# Nanobody replacements against a nucleotidyltransferase domain

The surface covered by the starting nanobody ran along a target helix, through an acidic loop and onto a strand and the loop beyond it, mixing hydrophobic side chains with aspartates. The target was a polymerase beta nucleotidyltransferase domain-containing protein from Pseudonocardiales.

Target sequence: MTPQEKIAAQMHGHPAMAGVQVLALHGSRARGDGGAASDWDFAVLTDGSTDLVGLSTALTIVLGTDAVDLVDLRRASALLRYRAARDGVVLVERGAGAFREFQLEAVQFWCDAGPVIRAAQDDVLAALG

Starting nanobody: QVQLVESGGGLVQAGGSLRLSCGASGTSDGFEVDGWYRQASGKQRELVASITRDGGTMYADSVKGRFTISRDNAKNTVYLQMNSLKPEDTAVYYCKALGFEGAHTYKYWGQGTQVTVSS

This is the structural model for those sequences.
């Protein structure tokens, strides 16, 4: 059983998943460019009631390693939300379409805000010379 | 500022027992002690045991059946009962806690307590 299959099987219905709508991988392992030593970067969508510390510990137990990072996508930056939408690999999903809805919202926001953010960044870089 | 307070280490003969404890000192800001790690001289730190708030546990293969992790949720304190100790268990034992800030979890480590098992 692959580690991803093990995570999905053990976390589905796990008490630590209370309030979790989506559990996904992001970062290098989601892109397929991570090695065996790479951290496990998890992202979650929750209803706000999830014990995120408890969830992180549960993932540590399932994986047998403390190389686990957990991000709450509802509190994440616009850039991180966009990257998770682009790269994310869903492991557990409650309710059809929850991750798709997140993806649409994150990409829409980034497209609406991105040109303004890039213009401000370009202004700062130009000022540095 | 949260501090992790470890206790219970010491020198013990092979076959003996020790009980480690780890709790938070100071104002808690939603972090939780969740496990024990150890580092023998010249080796990498390794996970010994971990426990969730609801009592799920994990043990390294080298300690299964000999060590027991437990927690007192009211005190946010985690214990490691170490029985049938072997010289190979000699190490500095660290407790770990997790906290949450902004969008991310963060790991916090104690200063460690020495366990020495003599033959």
């Amino acid at each position: 059983m692959t580690p991803q299959e093990k995570i999905a099987a053990q976390m589905h219905g796990h008490p630590a998943m209370a309030g979790v709508q989506v559990l996904a991988l992001h970062g290098s392992r989601a892109r397929g460019d991570g090695g065996a030593a790479s951290d496990w970067d998890f992202a979650v969508l929750t209803d706000g009631s999830t014990d995120l510390v408890g969830l992180s510990t549960a993932l540590t137990i399932v994986l047998g390693t403390d190389a686990v990072d957990l991000v709450d996508l509802r509190r994440a930056s616009a850039l991180l939300r966009y990257r998770a939408a682009r790269d994310g690999v869903v492991l557990v999903e409650r309710g059809a379409g929850a991750f798709r809805e997140f993806q649409l919202e994150a990409v829409q926001f980034w497209c609406d805000a991105g040109p303004v953010i890039r213009a401000a960044q370009d202004d700062v870089l130009a000022a540095l010379g | 500022q949260v501090q992790l307070v470890e206790s219970g280490g010491g020198l013990v003969q092979a076959g003996g027992s020790l009980r480690l404890s780890c709790g938070a000192s100071g104002t808690s800001d939603g972090f939780e002690v969740d496990g024990w790690y150890r580092q023998a001289s010249g080796k990498q730190r390794e996970l010994v045991a971990s426990i969730t708030r609801d009592g799920g546990t994990m043990y390294a293969d080298s300690v299964k059946g000999r060590f027991t992790i437990s927690r007192d949720n009211a005190k946010n304190t985690v214990y490691l009962q170490m029985n049938s100790l072997k010289p190979e268990d000699t190490a500095v034992y660290y407790c770990k806690a997790l906290g949450f800030e902004g969008a991310h979890t963060y790991k916090y480590w104690g200063q460690g307590t020495q366990v020495t098992v003599s033959s």

All structures and binding outcomes here were computed, and none was tested experimentally. Numbering is sequential along each chain, not an antibody scheme. Every replacement was on the binder, and each trial began from the best design so far, called the baseline.

## Asp34→Trp + Thr52→Ser + Gly99→Leu

Asp34 in CDR1 hydrogen-bonded to target Thr57, Thr52 in CDR2 rested against the same residue, and Gly99 in CDR3 grazed target Val53. Against the baseline, this trial lost heavily on predicted binding. No reliable pose emerged. Added bulk may have crowded the helix, though the three effects could not be separated.

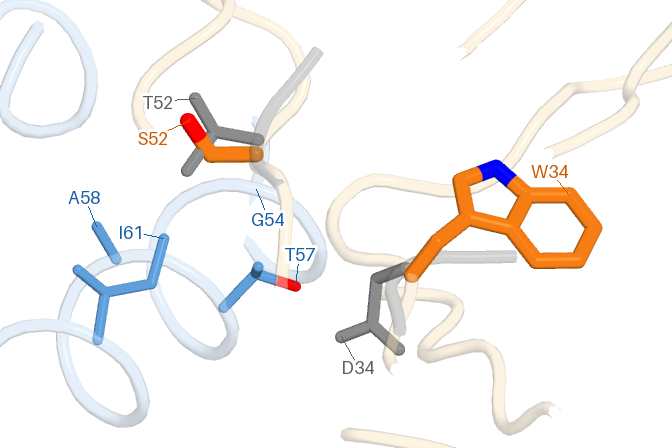
Asp34→Trp and Thr52→Ser laid onto the earlier pose near target Thr57 and Ile61, with old side chains gray, new ones orange and target residues blue. Each close-up shows one of several predicted models, with close polar atoms joined by dashes; the text goes by what most predictions agree on, which may be fewer bonds.

## Phe100→Tyr + Gly102→Asp

In CDR3, Phe100 lay against target Leu52, Asp72 and Arg75, while the Gly102 backbone hydrogen-bonded to that arginine. The pair had essentially no predicted effect. Tyr100 gained a hydrogen bond to Asp72 but left Arg75, Asp102 made no lasting contact, and binder Ala103 lost target Ala76. Gains and losses plausibly cancelled.

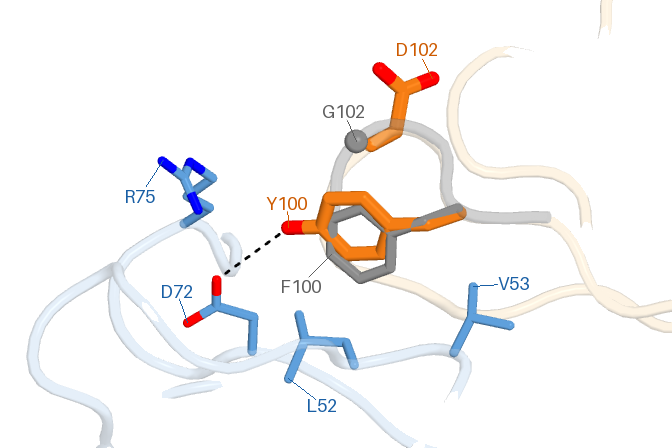
Phe100→Tyr and Gly102→Asp beside target Leu52, Asp72 and Arg75.

## Asp34→His

This trial changed only the aspartate bonded to target Thr57. Predicted binding was down from the baseline. His34 found no stable partner, and the nanobody docked differently, suggesting that the short carboxylate helped position it on the helix.

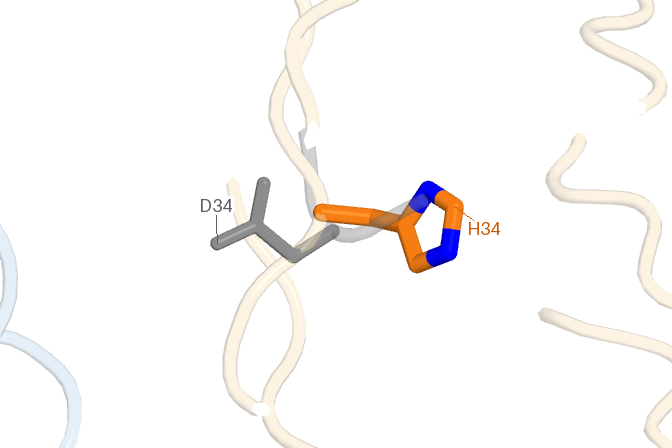
Asp34→His with the old binder laid onto the new pose, and no target residue near enough to draw.

## Glu32→Arg + Thr105→Val

Glu32 in CDR1 touched target Val53 and sat near the like-charged Asp51. Thr105 in CDR3 met target Leu70 through packing and a backbone hydrogen bond. Per the model, binding moved upward, and this became the baseline.

Arg32 formed a salt bridge with Asp51 and kept Val53. Val105 retained both Leu70 interactions and added target Leu52 and Ser56, although binder Ser50 lost target Ile61. Either replacement could have helped: one turned repulsion into attraction, and the other swapped a hydroxyl for a methyl between leucines.

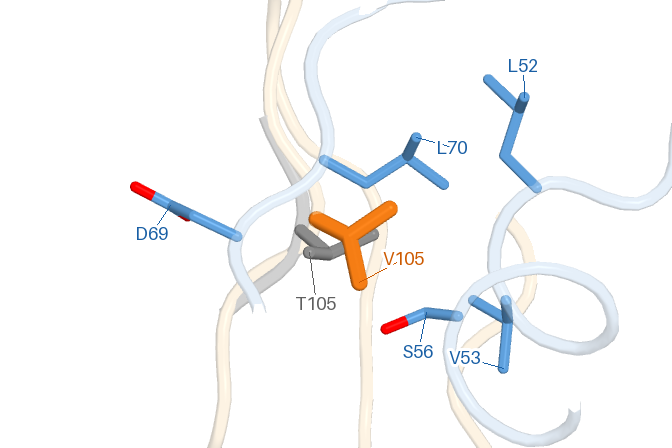
Thr105→Val among target Leu52, Ser56 and Leu70.

## Gly102→Ser + Ala103→Leu

Gly102 bonded to target Arg75 through its backbone. Ala103 paired its backbone with target Asp72 and touched Arg75 and Ala76. The variant lost by a wide predicted margin, with no dependable pose. The CDR3 tip may have been disturbed, but the earlier Asp102 variant showed that glycine was not essential.

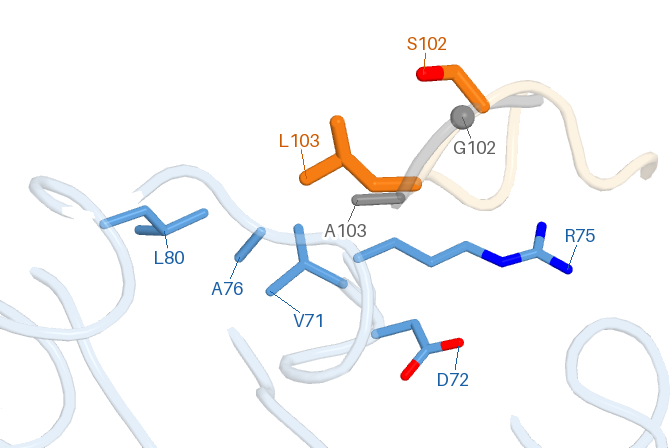
Gly102→Ser and Ala103→Leu near target Asp72, Arg75 and Ala76.

## Leu98→Thr + His104→Arg

In CDR3, Leu98 spanned target Val53, Ser56 and Thr57, and His104 leaned on target Val71. The combination was predicted to be unfavorable. Arg104 kept Val71, but Thr98 reached only Val53. Binder Phe100 lost target Asp72, and Gly102 lost its bond to Arg75. New hydrogen bonds from binder Arg53 to target Ser49 and Asp51 apparently could not offset the thinner packing.

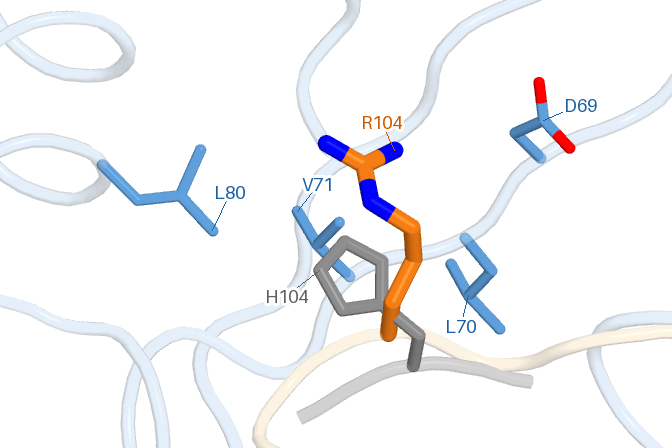
His104→Arg beside target Leu70 and Val71.

## Arg32→Ser + Lys107→Trp

Arg32 held the salt bridge to target Asp51, and Lys107 in CDR3 hydrogen-bonded to the backbone of target Asp66. Predicted binding fell sharply, leaving no trustworthy pose. Removing two positive charges that faced an acidic surface was a plausible cause, as was the bulk of tryptophan.

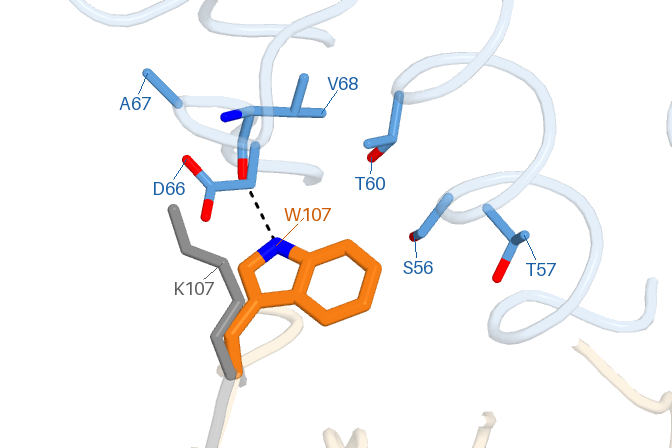
Lys107→Trp near target Thr60, Asp66 and Val68.

## Gly30→Tyr + His104→Glu

Gly30 in CDR1 only brushed target Val53, while His104 contacted target Val71. Modelled binding moved far downward, and no convincing complex formed. Glu104 would have brought negative charge toward target Asp69 and Asp72, a possible penalty that this pair did not isolate.

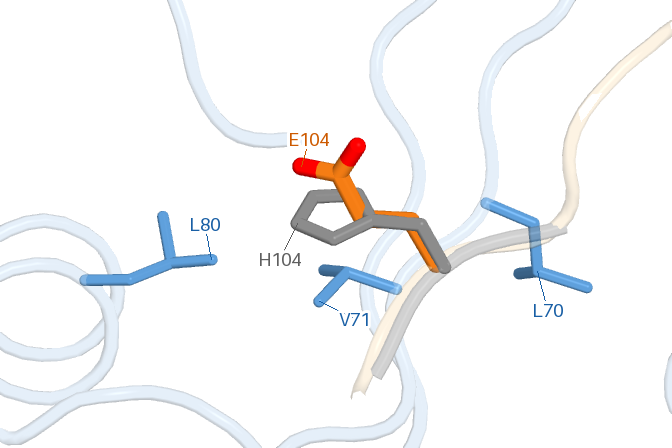
His104→Glu near target Leu70, Val71 and Leu80.

## Gly30→Ala

The glycine skimming target Val53 was replaced on its own. Against the baseline, alanine won on predicted binding and was carried forward. Ala30 still hardly touched Val53, while binder Ser50 regained target Ile61. The local contacts did not explain the gain.

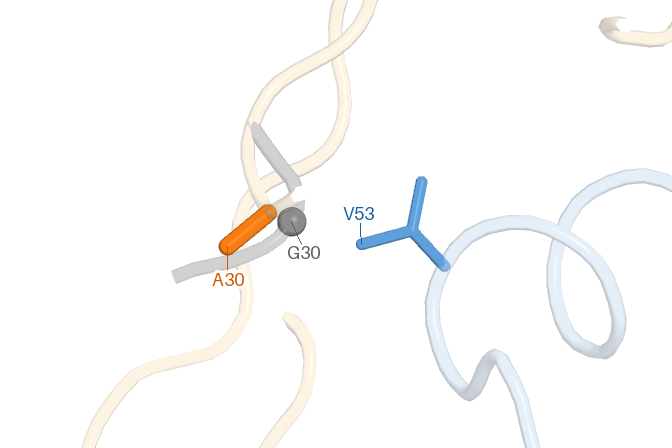
Gly30→Ala beside target Val53.

## Lys96→Gly + Gly102→Asn

Lys96, at the base of CDR3, lightly touched target Thr60 and Asp66, and Gly102 had bonded to target Arg75. The prediction was strongly unfavorable, without a credible pose. Losing the lysine may have loosened the loop or weakened attraction to Asp66, though Asn102 could also have contributed.

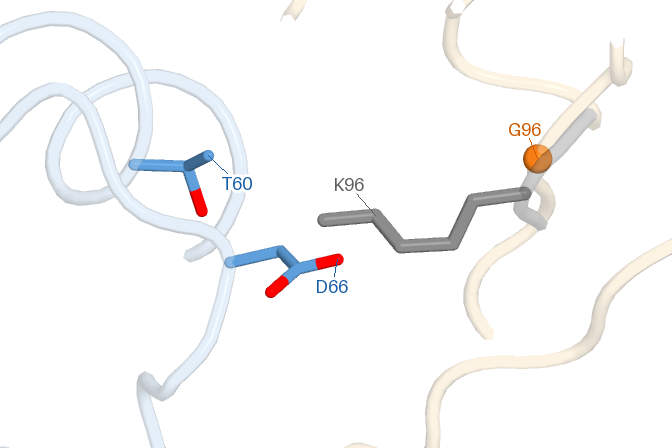
Lys96→Gly near target Thr60 and Asp66.

## Ala103→Pro

Ala103 sat against target Arg75 and Ala76, with a backbone hydrogen bond to Asp72. Predicted binding stayed flat, so alanine remained. Pro103 preserved all these contacts and added target Val71. Proline has no backbone NH, so the bond presumably used its carbonyl.

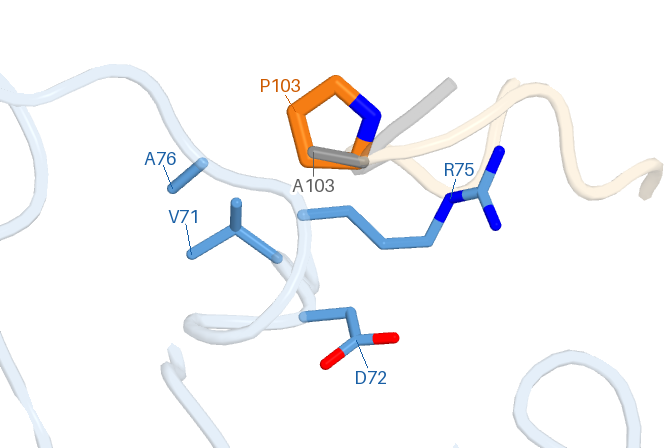
Ala103→Pro among target Val71, Asp72, Arg75 and Ala76.

## Phe100→Met + His104→Arg

Phe100 covered target Leu52, Asp72 and Arg75, and His104 met target Val71. Per the model, binding moved neither up nor down. Met100 retained only Leu52, while Arg104 held Val71. Hydrophobic contact with Leu52 therefore seemed more important than an aromatic ring.

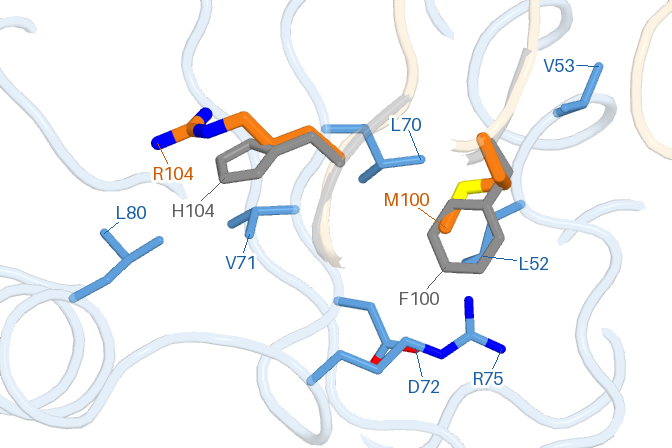
Phe100→Met and His104→Arg near target Leu52, Val71, Asp72 and Arg75.

## Ala30→Gly + Thr52→Asp + Asp54→Tyr

Ala30 grazed target Val53. In CDR2, Thr52 by now only skimmed target Thr57 and Ile61, and Asp54 had no consistent partner. The trio won on predicted binding and became the baseline.

Tyr54 reached a new target patch at His14, Pro15 and Ala16, and Asp52 settled against Thr57 and Ile61. Gly30 remained marginal. Binder Met58 picked up target Gly64, while binder Ser50 and Trp109 lost target Ile61 and Asp66, respectively. Aromatic rings pack well on proline and histidine, making Tyr54 a plausible contributor, but it was never tested alone.

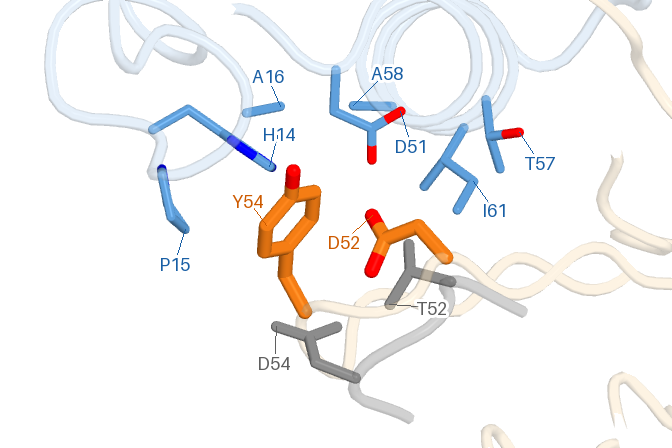
Thr52→Asp and Asp54→Tyr near target His14, Pro15, Ala16, Thr57 and Ile61.

## Asp34→Leu + Val105→Ser

Asp34 bonded to target Thr57, and Val105 nestled among target Leu52, Ser56 and Leu70. The pair was predicted to be highly unfavorable and gave no reliable pose. Both looked mismatched: leucine's side chain cannot hydrogen-bond, and serine offers little hydrophobic surface.

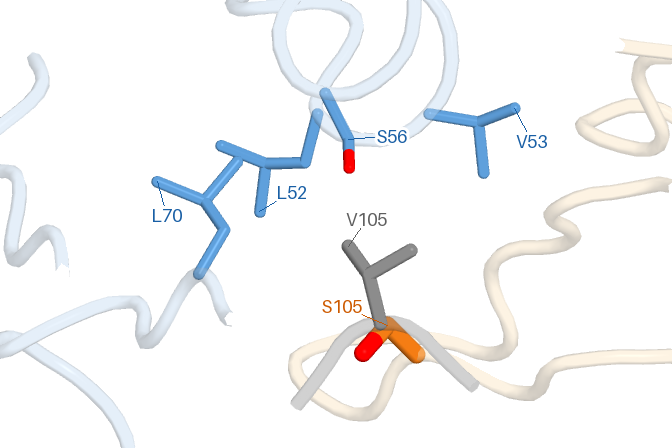
Val105→Ser laid onto the earlier pose near target Leu52, Ser56 and Leu70.

## His104→Arg

The histidine on target Val71 was now replaced alone. Predicted binding was level with the baseline, which kept histidine. Arg104 made the same contact, probably through its aliphatic stem. This pointed to Thr98 as the likelier cause of the earlier Leu98→Thr + His104→Arg loss.

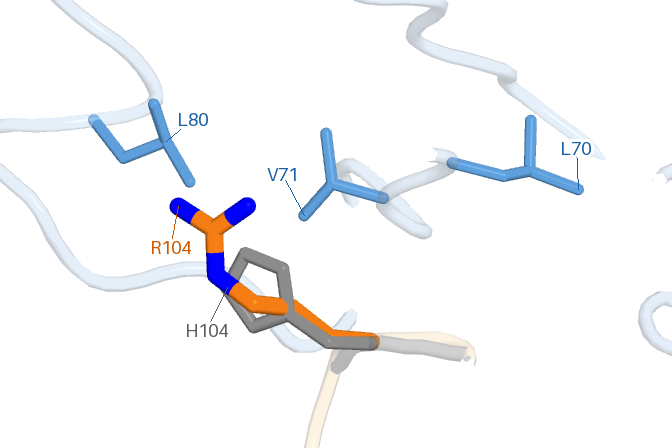
His104→Arg beside target Leu70, Val71 and Leu80.

## Asp52→Ser + Gly56→Arg + Lys96→Phe

Asp52 pressed on target Thr57 and Ile61, Gly56 in CDR2 brushed Ile61, and Lys96 lay just within reach of target Thr60 and Asp66. Modelled binding moved steeply downward, with no convincing pose. Arg56 may have crowded the helix. Ser52 and removal of Lys96 had also each appeared in an earlier large loss, leaving the cause open.

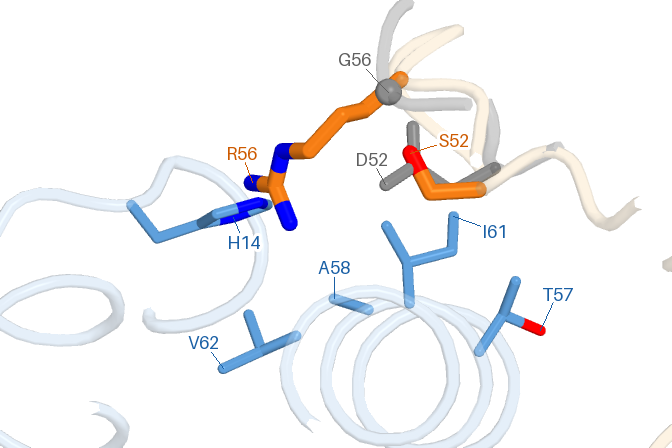
Asp52→Ser and Gly56→Arg laid onto the earlier pose near target Thr57, Ile61 and Val62.

## Gly30→Tyr + Arg53→Asn + Ala103→Leu

Gly30 skimmed target Val53, Arg53 in CDR2 formed a salt bridge with target Asp51, and Ala103 contacted target Asp72, Arg75 and Ala76. Against the baseline, this trial lost on predicted binding.

Asn53 offered Asp51 only a neutral hydrogen bond, a plausible cause. Tyr30 stayed peripheral, and Leu103 kept its backbone bond while trading Ala76 for Val71. Since this variant still docked, Tyr30 and Leu103 were probably not solely responsible for their earlier large losses.

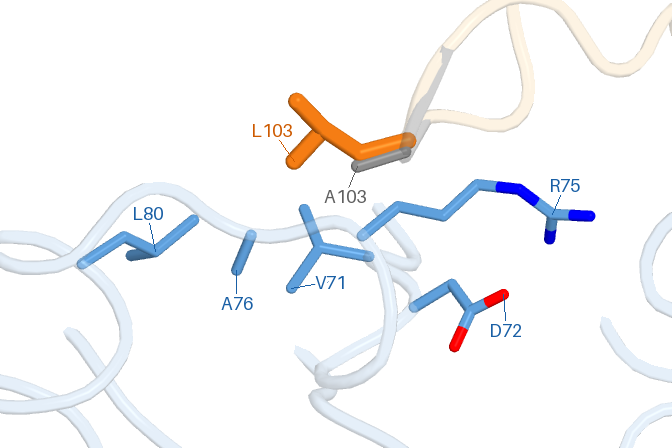
Ala103→Leu among target Val71, Asp72, Arg75 and Ala76.

## What the predictions favored

The best design carried Glu32→Arg + Thr52→Asp + Asp54→Tyr + Thr105→Val. Its predicted binding was far better than the start's, with a confidently modelled interface.

Final nanobody: QVQLVESGGGLVQAGGSLRLSCGASGTSDGFRVDGWYRQASGKQRELVASIDRYGGTMYADSVKGRFTISRDNAKNTVYLQMNSLKPEDTAVYYCKALGFEGAHVYKYWGQGTQVTVSS

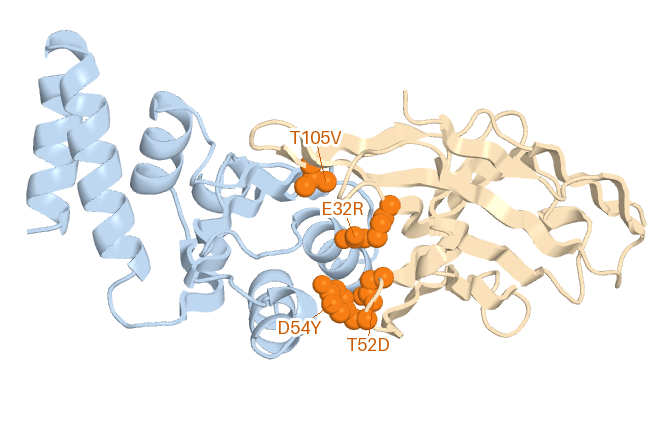
The whole final complex, with the target pale blue, the binder pale orange and side chains differing from the start as orange spheres.

The predictions favored positive charge at binder positions 32 and 53, facing target Asp51, and a short hydrogen-bonding aspartate at 34, facing Thr57. Hydrophobic Leu98, Phe100 and Val105 covered target Leu52, Val53 and Leu70, while binder residues 103 and 105 paired their backbones with target Asp72 and Leu70. In CDR2, the favored combination placed Asp52 against the helix and aromatic Tyr54 on target His14, Pro15 and Ala16.

Tyrosine or methionine at 100, proline at 103 and arginine at 104 appeared tolerated, without predicted gain. The clearest thing to avoid was replacing Asp34. On the weaker evidence of combined replacements, the predictions also argued against small polar residues at 98 or 105, serine at 52, glutamate at 104, and removing the positive charge of Arg32, Arg53, Lys96 or Lys107.